Antibody variants against a Paraburkholderia response regulator

The starting design is an antibody Fv that sits, mainly through its heavy-chain loops, on helices and adjoining loops of a Paraburkholderia response regulator. All structures and binding effects here come from computation, not experiment.

Target sequence: MREKSVRTKTVCVIDDELAIRQSTMAMARSLGYHAYAFACAEDFLTSGVPERIDCLVCDIQMSGMSGTALLSHMRTLGEVVPFIFVSGHVTAHDHLVISRYDAPLLEKPIEPDELAALLVTILGTP

Starting design: VH: QVQLQQSGPRLVRPSQTLSLTCAISGDSISNVRAFWSWIRQSPSRGLEWLGRTVYGRRWRNDYAVSVKSRITVNPDTSRNQFTLQLNSVTPEDTALYYCARLIFPNDISGFDYWGQGTLVTVSS VL: QSALTQPASVSGSPGQSITISCTGTSSDIGLSDLVSWYQQHPDKAPKVLLYDVSERPSGVSSRFSGSKSGNTASLTISGLQAEDQADYHCSSFDSDPRAVFGGGTKLTVL

The predicted pose of the binder on its target:
């Protein structure tokens, strides 16, 4: 019986800071994942590319739709894609939403080894 | 100012298809924050959510279990409108039909704009 | 039957406060912060009064307030006025999530 090939997993990064988008995307690619980035939740929701997403790395505090609002919105759409939240300032409300959906949180500045470990745990090694 | 304008026939015979249209002005049907919904009202059941369409990376539909086998909600981006089709109607589908926008900004949700309503009678 | 239970009618005199209840389950009311309330005058479409349990849209009087305890949400109307005579509907989302409504409450101002 032939073993199924493992497809390359896709990470989408949503953060309003260009430097963070670029460094997070580059780290995900260095681990062997496909990576795409968006400046805000609305641009992500408007885009049809990439068609398949295996994990979102998402800033909580963004103008417009916050990262926790995006998670709630996507669950309402029937999407079950895992989230990893990043933030410099986490509110008590943010902790409740994160706990309700069992989503990991990383505080900024992002430790690369912590993010890499979470991605490998969620997605497996490429 | 957002306005929802309904149109469609008021009388439908049993076993036929009920079709209604909701035209949107002041917003785009492709607004990713908006769930474009159909709700009906009858004396026996009060307000009853039927279904909705929304754009979130693709068009996504969801329907109430009670009508799921008979309902379709379709967006029309070229006309900035959405439609309700309810197949195989019976007199129990007689109701006042509304379209409504459910808006979802910043963890807030509510049906903030409603159409004027269309009373549809299902009778032979 | 409606997914959420409301009293069929309530009444009050001008100047009084009244409360309309909306009872569901843990999955639609108890654990949800997405409860909304709508006012509907005769021959008119519903109009949102409250969302997210207790938040008022711009232009809605502070006489309307909302709360939730356990599986019951409540709309309170203080300083009752003749124009408050209307039907009142509660709404939330079930576990799927899909919108669900109460059966409606007719408020009579005596």
């Amino acid at each position: 019986m032939r073993e199924k090939s493992v497809r390359t997993k896709t990470v989408c990064v949503i953060d309003d800071e260009l430097a963070i988008r670029q460094s997070t995307m580059a780290m995900a690619r260095s681990l062997g994942y496909h990576a795409y980035a968006f400046a805000c939740a609305e641009d992500f929701l408007t885009s049809g590319v990439p068609e398949r997403i295996d994990c979102l790395v998402c800033d909580i505090q963004m103008s417009g739709m916050s990262g926790t609002a995006l998670l709630s919105h996507m669950r309402t759409l029937g999407e079950v894609v895992p989230f990893i939240f990043v933030s410099g300032h986490v509110t008590a409300h943010d902790h409740l939403v994160i706990s309700r959906y069992d989503a990991p949180l990383l505080e900024k500045p992002i430790e690369p080894d912590e993010l890499a470990a979470l991605l490998v745990t969620i997605l497996g090694t490429p | 100012q957002v306005q929802l304008q309904q149109s469609g026939p008021r009388l439908v015979r049993p076993s036929q298809t009920l079709s209604l249209t909701c035209a949107i002005s002041g917003d785009s049907i492709s607004n990713v924050r908006a769930f474009w919904s159909w709700i009906r009202q009858s004396p026996s059941r009060g307000l009853e959510w039927l279904g909705r369409t929304v754009y979130g990376r693709r068009w996504r539909n969801d329907y109430a279990v009670s009508v799921k086998s008979r309902i379709t909600v379709n967006p029309d981006t070229s006309r900035n409108q959405f439609t309700l089709q309810l197949n195989s109607v019976t007199p129990e589908d007689t109701a006042l039909y509304y379209c409504a926008r459910l808006i979802f900004p910043n963890d807030i949700s509510g049906f903030d704009y409603w159409g004027q309503g269309t009373l549809v009678t299902v009778s032979s | 039957q409606s997914a959420l239970t409301q009293p069929a009618s309530v009444s009050g005199s001008p100047g009084q406060s009244i409360t309309i209840s909306c009872t569901g389950t843990s999955s639609d009311i108890g654990l949800s912060d997405l409860v909304s309330w709508y006012q509907q005058h005769p021959d008119k479409a519903p109009k949102v009064l409250l969302y997210d349990v207790s938040e008022r849209p711009s232009g809605v009087s502070s006489r309307f307030s909302g709360s939730k305890s356990g599986n019951t949400a409540s709309l309170t109307i203080s300083g009752l006025q003749a124009e408050d005579q209307a039907d009142y509907h509660c709404s939330s989302f079930d576990s799927d999530p899909r919108a669900v409504f109460g059966g409606g409450t007719k408020l009579t101002v005596l």

Numbering is sequential along each chain. CDR-H1 reaches from target Glu42, Leu45 and Thr46 across to His73, Thr76 and Leu77. CDR-H2 lies along the target backbone between Phe44 and Pro50 and also meets Leu77 and Glu79. CDR-H3 rests on target Ser72 and His73, and CDR-L3 on Thr76. Each step edits the baseline, meaning the best design so far, and is compared with it.

Step 1. Heavy-chain valine 32 goes to isoleucine and arginine 52 to threonine. Val32 packs against target Leu45 and Thr46 and hydrogen-bonds through its backbone to His73, while heavy-chain Arg52 bonds to the backbone of target Thr76. The modelled interface deteriorates sharply. No reliable pose emerges, so crowding at position 32 and loss of the arginine's reach are only possible causes.

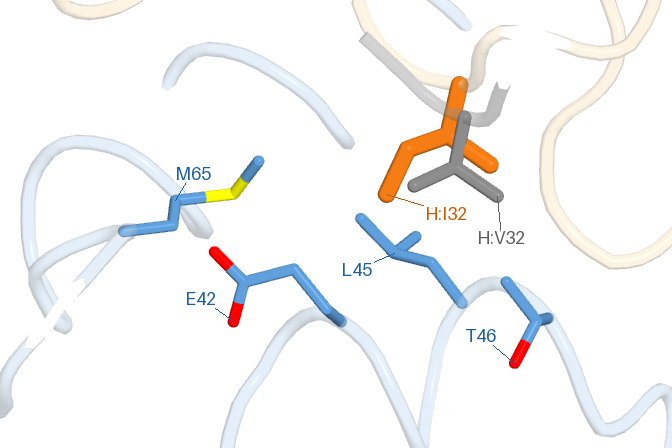
Heavy-chain valine 32 (gray) to isoleucine (orange), with target Glu42, Leu45, Thr46 and Met65 in blue. Throughout, dashed lines are the polar contacts of just the one model drawn; the text counts only contacts that most of the models share.

Step 2. The edits are heavy-chain arginine 57 to glutamine and aspartate 107 to leucine. Arg57 hydrogen-bonds to the target backbone at Phe44, Leu45, Ser47 and Pro50 and lies against Ile53; Asp107 grazes target His93. The variant is predicted to bind far more weakly. Its placement is uncertain, but glutamine probably cannot span the backbone carbonyls that arginine reaches.

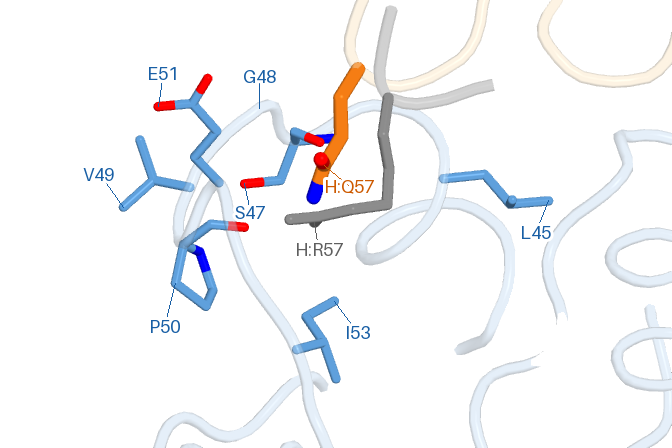
Heavy-chain arginine 57 to glutamine, overlaid on the baseline pose near target Leu45, Ser47, Pro50 and Ile53.

Step 3. Heavy-chain glycine 56 changes to isoleucine and phenylalanine 104 to glutamine. Gly56 brushes target Leu45 and Leu77, and Phe104 rests on target Ser72 and His73. Together the edits are predicted to destabilize the complex severely. There is no dependable structure to inspect; isoleucine may be too bulky, or the aromatic ring may be missed.

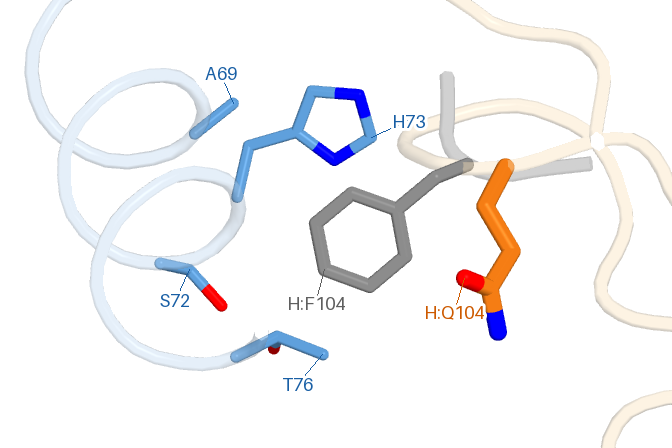
Heavy-chain phenylalanine 104 to glutamine, beside target Ala69, Ser72, His73 and Thr76.

Step 4. This step takes heavy-chain valine 32 to tyrosine and arginine 33 to tryptophan. Val32 sits on target Leu45 and Thr46, and Arg33 forms a salt bridge with target Glu42. The pair is predicted to be strongly deleterious. The Fv finds no clear position, plausibly because large rings crowd the helix while a charge pair is lost.

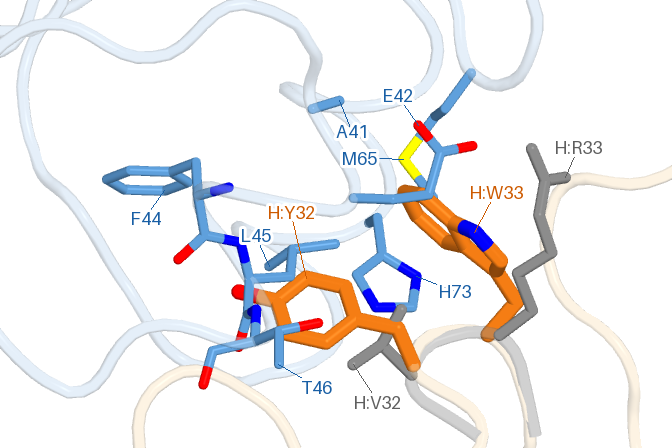
Heavy-chain valine 32 to tyrosine and arginine 33 to tryptophan, overlaid on the baseline pose near target Glu42, Leu45 and Thr46.

Step 5. Heavy-chain valine 32 goes to glutamine and tyrosine 55 to lysine. Both old side chains contact target Thr46, and the valine also meets Leu45. Much weaker binding is predicted, with no trustworthy pose. Flexible polar side chains may cover this partly nonpolar patch poorly.

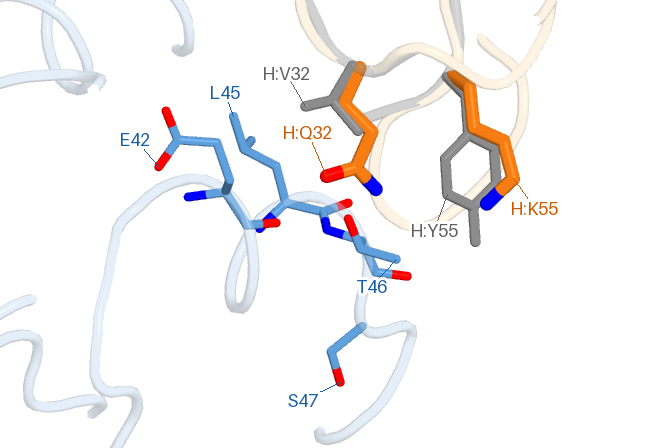
Heavy-chain valine 32 to glutamine and tyrosine 55 to lysine, overlaid on the baseline pose near target Leu45, Thr46 and Ser47.

Step 6. The edits are heavy-chain arginine 57 to asparagine and arginine 60 to tyrosine. Arg57 holds the target backbone between Phe44 and Pro50, while Arg60 lies on target Leu77 and pairs with Glu79. The modelled interface deteriorates greatly, and its geometry is unresolved. Removing both positive charges beside an acidic part of the target is a likely cost.

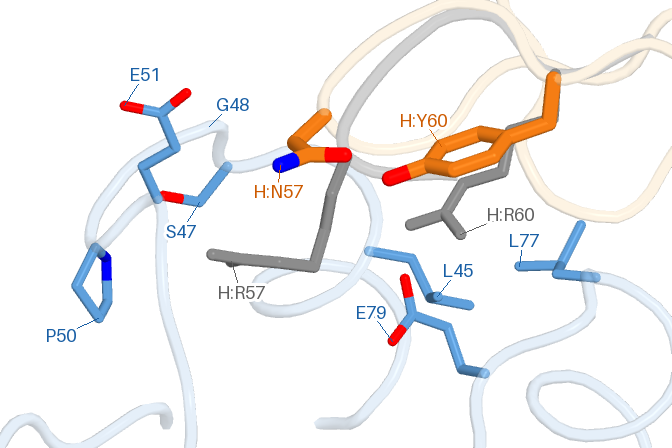
Heavy-chain arginine 57 to asparagine and arginine 60 to tyrosine, overlaid on the baseline pose near target Pro50, Glu51, Leu77 and Glu79.

Step 7. Heavy-chain arginine 58 changes to tyrosine and aspartate 107 to asparagine. The old residues only skim target Glu79 and His93, respectively. This combination is predicted to be highly deleterious. No reliable pose results, and such faint contacts do not explain so large an effect.

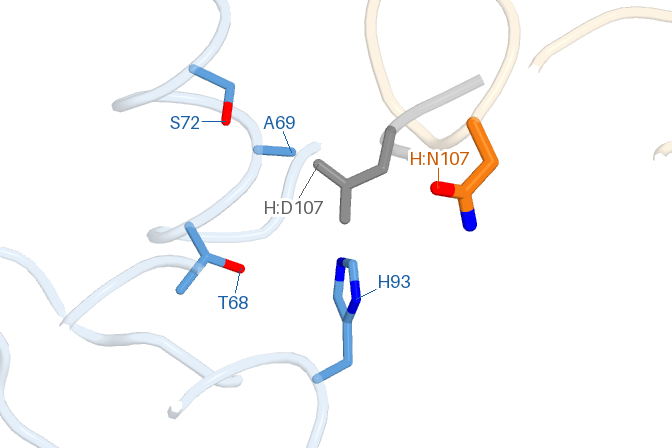
Heavy-chain aspartate 107 to asparagine, with target Thr68, Ala69, Ser72 and His93.

Step 8. Heavy-chain proline 105 goes to threonine and light-chain aspartate 96 to serine. Neither old residue touches the target consistently. The modelled interface improves, and both edits enter the baseline. Thr105 grazes target Gly64 and Ala69, while Ser96 makes no steady contact. Heavy-chain Asn106 gains hydrogen bonds to the target backbone at Met62 and Gly64, and Val32 reaches target Glu42, although heavy-chain Arg57 and Arg60 lose some packing. Removing proline may let CDR-H3 reposition Asn106, but the light-chain edit could also contribute.

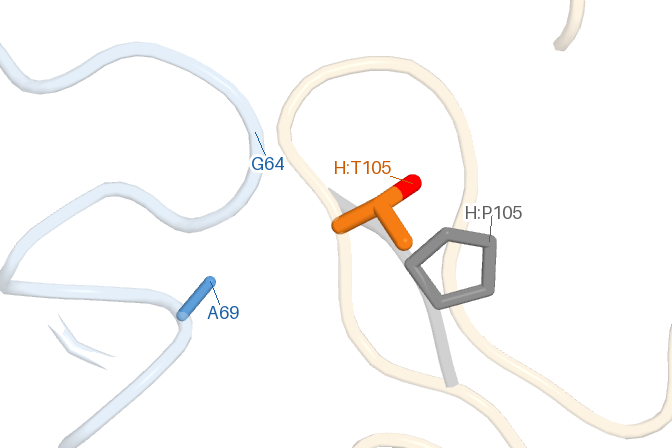
Heavy-chain proline 105 to threonine, beside target Gly64 and Ala69.

Step 9. This step takes heavy-chain arginine 57 to tryptophan and light-chain proline 97 to glutamine. In this baseline Arg57 lies against target Glu51, and Pro97 against target Thr76 and Gly78. The edits are predicted to destabilize the complex greatly. New contacts cannot be assigned, but a rigid, neutral indole seems a poor substitute for arginine beside carbonyls and a glutamate.

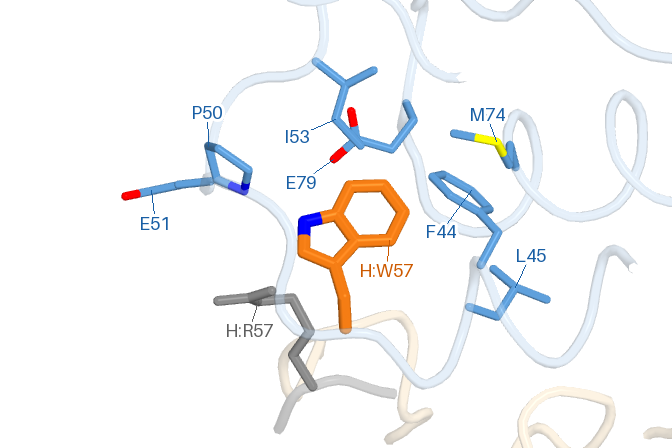
Heavy-chain arginine 57 to tryptophan, among target Phe44, Leu45, Pro50, Glu51 and Ile53.

Step 10. Heavy-chain valine 32 changes to lysine and phenylalanine 104 to glutamine. Val32 contacts target Glu42, Leu45, Thr46 and His73, and Phe104 covers target Ser72, His73 and Thr76. The Fv is predicted to bind much more weakly and has no well-defined placement. Lost nonpolar packing probably outweighs any attraction between lysine and target Glu42.

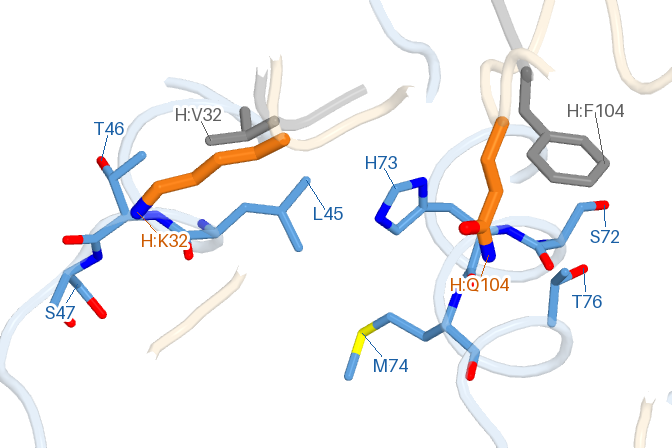
Heavy-chain valine 32 to lysine and phenylalanine 104 to glutamine, overlaid on the baseline pose near target Leu45, Thr46, Ser72 and His73.

Step 11. The edits are heavy-chain glycine 56 to alanine and light-chain leucine 31 to tyrosine. Gly56 lightly touches target Leu45, as Leu31 does target Arg100. The pair is predicted to be beneficial and is carried forward. Ala56 packs against target Leu77, whereas Tyr31 still only brushes Arg100. Heavy-chain Arg57 adds packing on target Leu45 and Ser47, and Arg60 on target Leu77. A methyl group may fill a space too small for the isoleucine of step 3, though neither step isolates position 56.

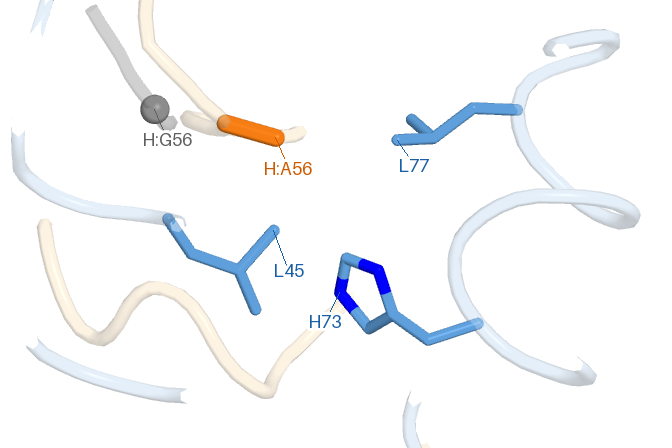
Heavy-chain glycine 56 to alanine, with target Leu45, His73 and Leu77.

Step 12. Heavy-chain threonine 105 goes to serine and light-chain proline 97 to glycine. Thr105 skims target Gly64 and Ala69, and Pro97 rests on target Thr76 and Gly78. This variant is predicted to bind more tightly and becomes the baseline. Ser105 keeps the same faint contacts, and Gly97 just reaches target Arg75 and Thr76. Heavy-chain Arg52 recovers its bond to the target Thr76 backbone. Hydrogen bonds from heavy-chain Arg57 to target Ser47 and light-chain Asp52 to target His93 disappear, as does heavy-chain Asn106 packing on target Ser66. Smaller residues may let the loops settle, but these mixed changes give no clear explanation.

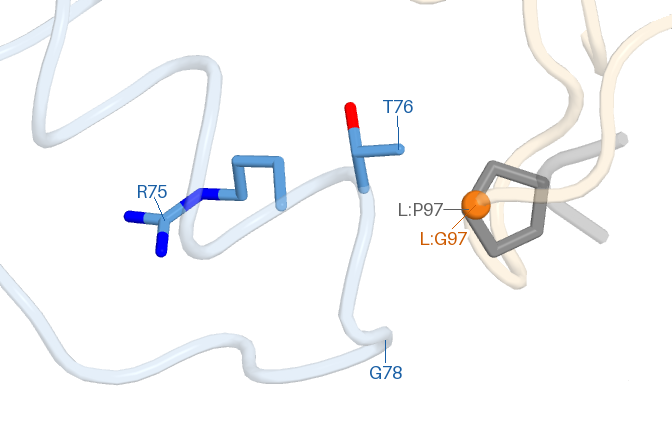
Light-chain proline 97 to glycine, beside target Arg75, Thr76 and Gly78.

Step 13. Heavy-chain valine 32 changes to leucine and phenylalanine 104 to glutamine. Val32 sits on target Glu42, Leu45 and Thr46, and Phe104 on target Ser72, His73 and Thr76. The modelled interface deteriorates sharply. Leu32 keeps valine's contacts, while Gln104 hydrogen-bonds to target His73 and Thr76 but packs only against Thr76. Heavy-chain Val54 gains contact with target Leu77, but heavy-chain Arg33 and Arg60 lose packing and Asn106 loses its bond to target Met62. The new hydrogen bonds apparently do not replace the ring, and leucine's extra bulk may also matter.

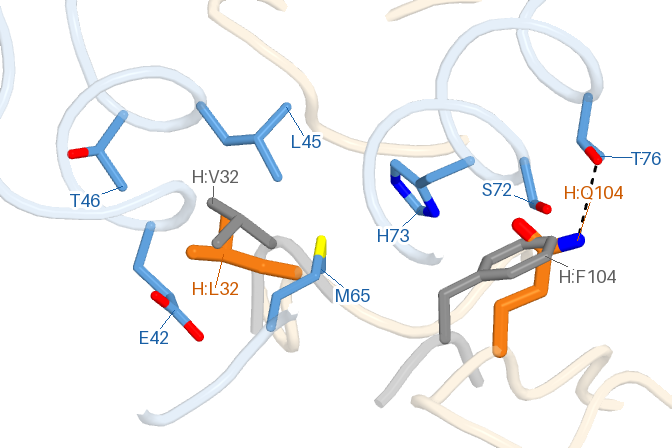
Heavy-chain valine 32 to leucine and phenylalanine 104 to glutamine, with target Glu42, Leu45, Thr46, His73 and Thr76.

Step 14. This step takes light-chain serine 54 to isoleucine and glycine 97 to leucine. Ser54 has no lasting target contact, and Gly97 grazes target Arg75 and Thr76. The edits are predicted to be strongly deleterious. Ile54 remains unengaged and Leu97 packs against target Thr76, but heavy-chain Ala56, Phe104 and Asn106 lose contacts with target Leu77, Thr76 and Met62, respectively. Leucine may make its own contact by displacing the heavy-chain loops.

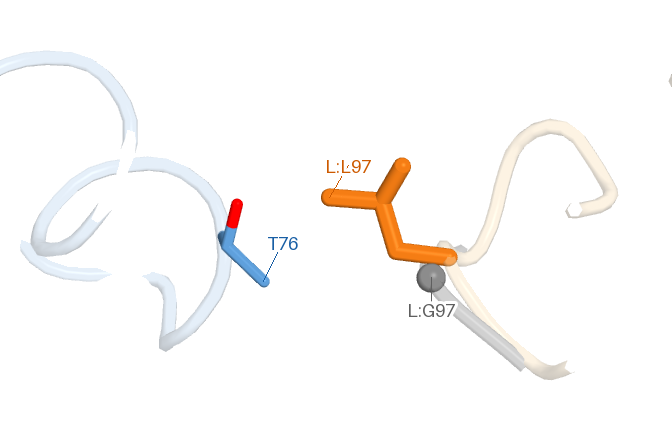
Light-chain glycine 97 to leucine at target Thr76, with the baseline overlaid on the variant's pose.

Step 15. Heavy-chain phenylalanine 35 goes to arginine and phenylalanine 104 to serine. Both rings lie on target His73 and Thr76, with the first also meeting Leu77 and the second Ser72. Severe destabilization of the complex is predicted. No convincing pose remains, probably because the helix loses its aromatic cover.

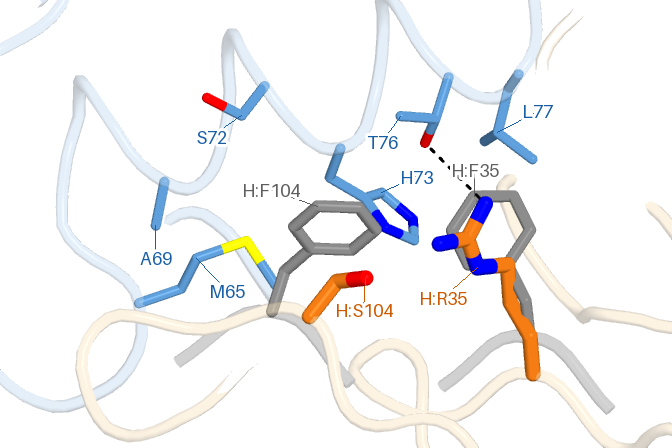
Heavy-chain phenylalanine 35 to arginine and phenylalanine 104 to serine, with target Ser72, His73, Thr76 and Leu77.

Step 16. The edits are heavy-chain arginine 52 to tyrosine and phenylalanine 104 to tryptophan. The arginine bonds to the target Thr76 backbone, and Phe104 covers target Ser72, His73 and Thr76. The variant is predicted to bind far more weakly. Both new residues retain those contacts, and Tyr52 adds target Leu77, while light-chain Asp33 loses packing on target Arg100. Larger rings may strain the fit, but the contacts do not account for the size of the effect.

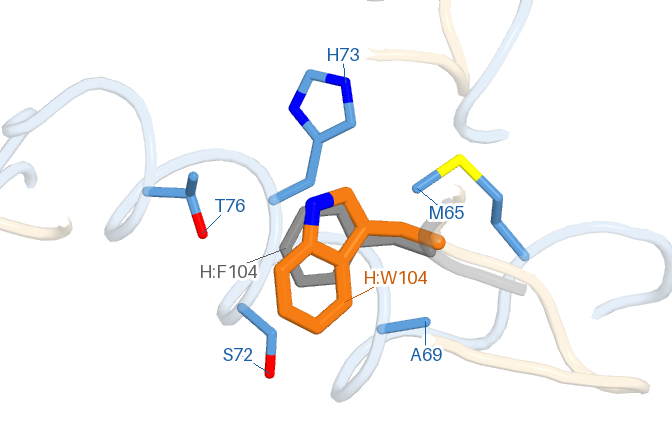
Heavy-chain phenylalanine 104 to tryptophan, near target Met65, Ala69, Ser72, His73 and Thr76.

The best design is the baseline from step 12, which is predicted to bind far more tightly than the start. It carries heavy-chain glycine 56 to alanine and proline 105 to serine, with light-chain leucine 31 to tyrosine, aspartate 96 to serine and proline 97 to glycine.

Final design: VH: QVQLQQSGPRLVRPSQTLSLTCAISGDSISNVRAFWSWIRQSPSRGLEWLGRTVYARRWRNDYAVSVKSRITVNPDTSRNQFTLQLNSVTPEDTALYYCARLIFSNDISGFDYWGQGTLVTVSS VL: QSALTQPASVSGSPGQSITISCTGTSSDIGYSDLVSWYQQHPDKAPKVLLYDVSERPSGVSSRFSGSKSGNTASLTISGLQAEDQADYHCSSFDSSGRAVFGGGTKLTVL

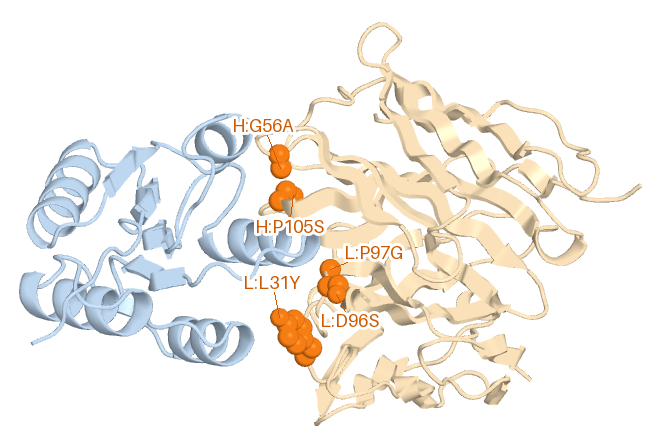
The final complex, with the target pale blue, the Fv pale orange and side chains that differ from the start as orange spheres.

Against this target, the predictions favor closely fitted nonpolar packing: compact heavy-chain Val32 on target Leu45 and Thr46, heavy-chain Phe35 and Phe104 along the target helix from Ser72 to Leu77, and small heavy-chain Ala56 against target Leu77. Around that core they favor arginines. Heavy-chain Arg33, Arg58 and Arg60 pair with target Glu42, Glu51 and Glu79, respectively, while heavy-chain Arg52 and Arg57 hydrogen-bond to the target backbone. Light-chain Asp33 pairs with target Arg100, and light-chain Leu34 and Phe93 cover target Ser72 and Thr76.

The predictions also favor a small polar residue at heavy-chain 105, next to the Asn106 that bonds to the target loop from Met62 to Ser66, and small residues at light-chain 96 and 97. They disfavor variants that enlarge heavy-chain Val32, replace the heavy-chain interface arginines or phenylalanines, or put bulk at heavy-chain 56 or light-chain 97. Because every step pairs its edits, these preferences for individual positions remain inferences.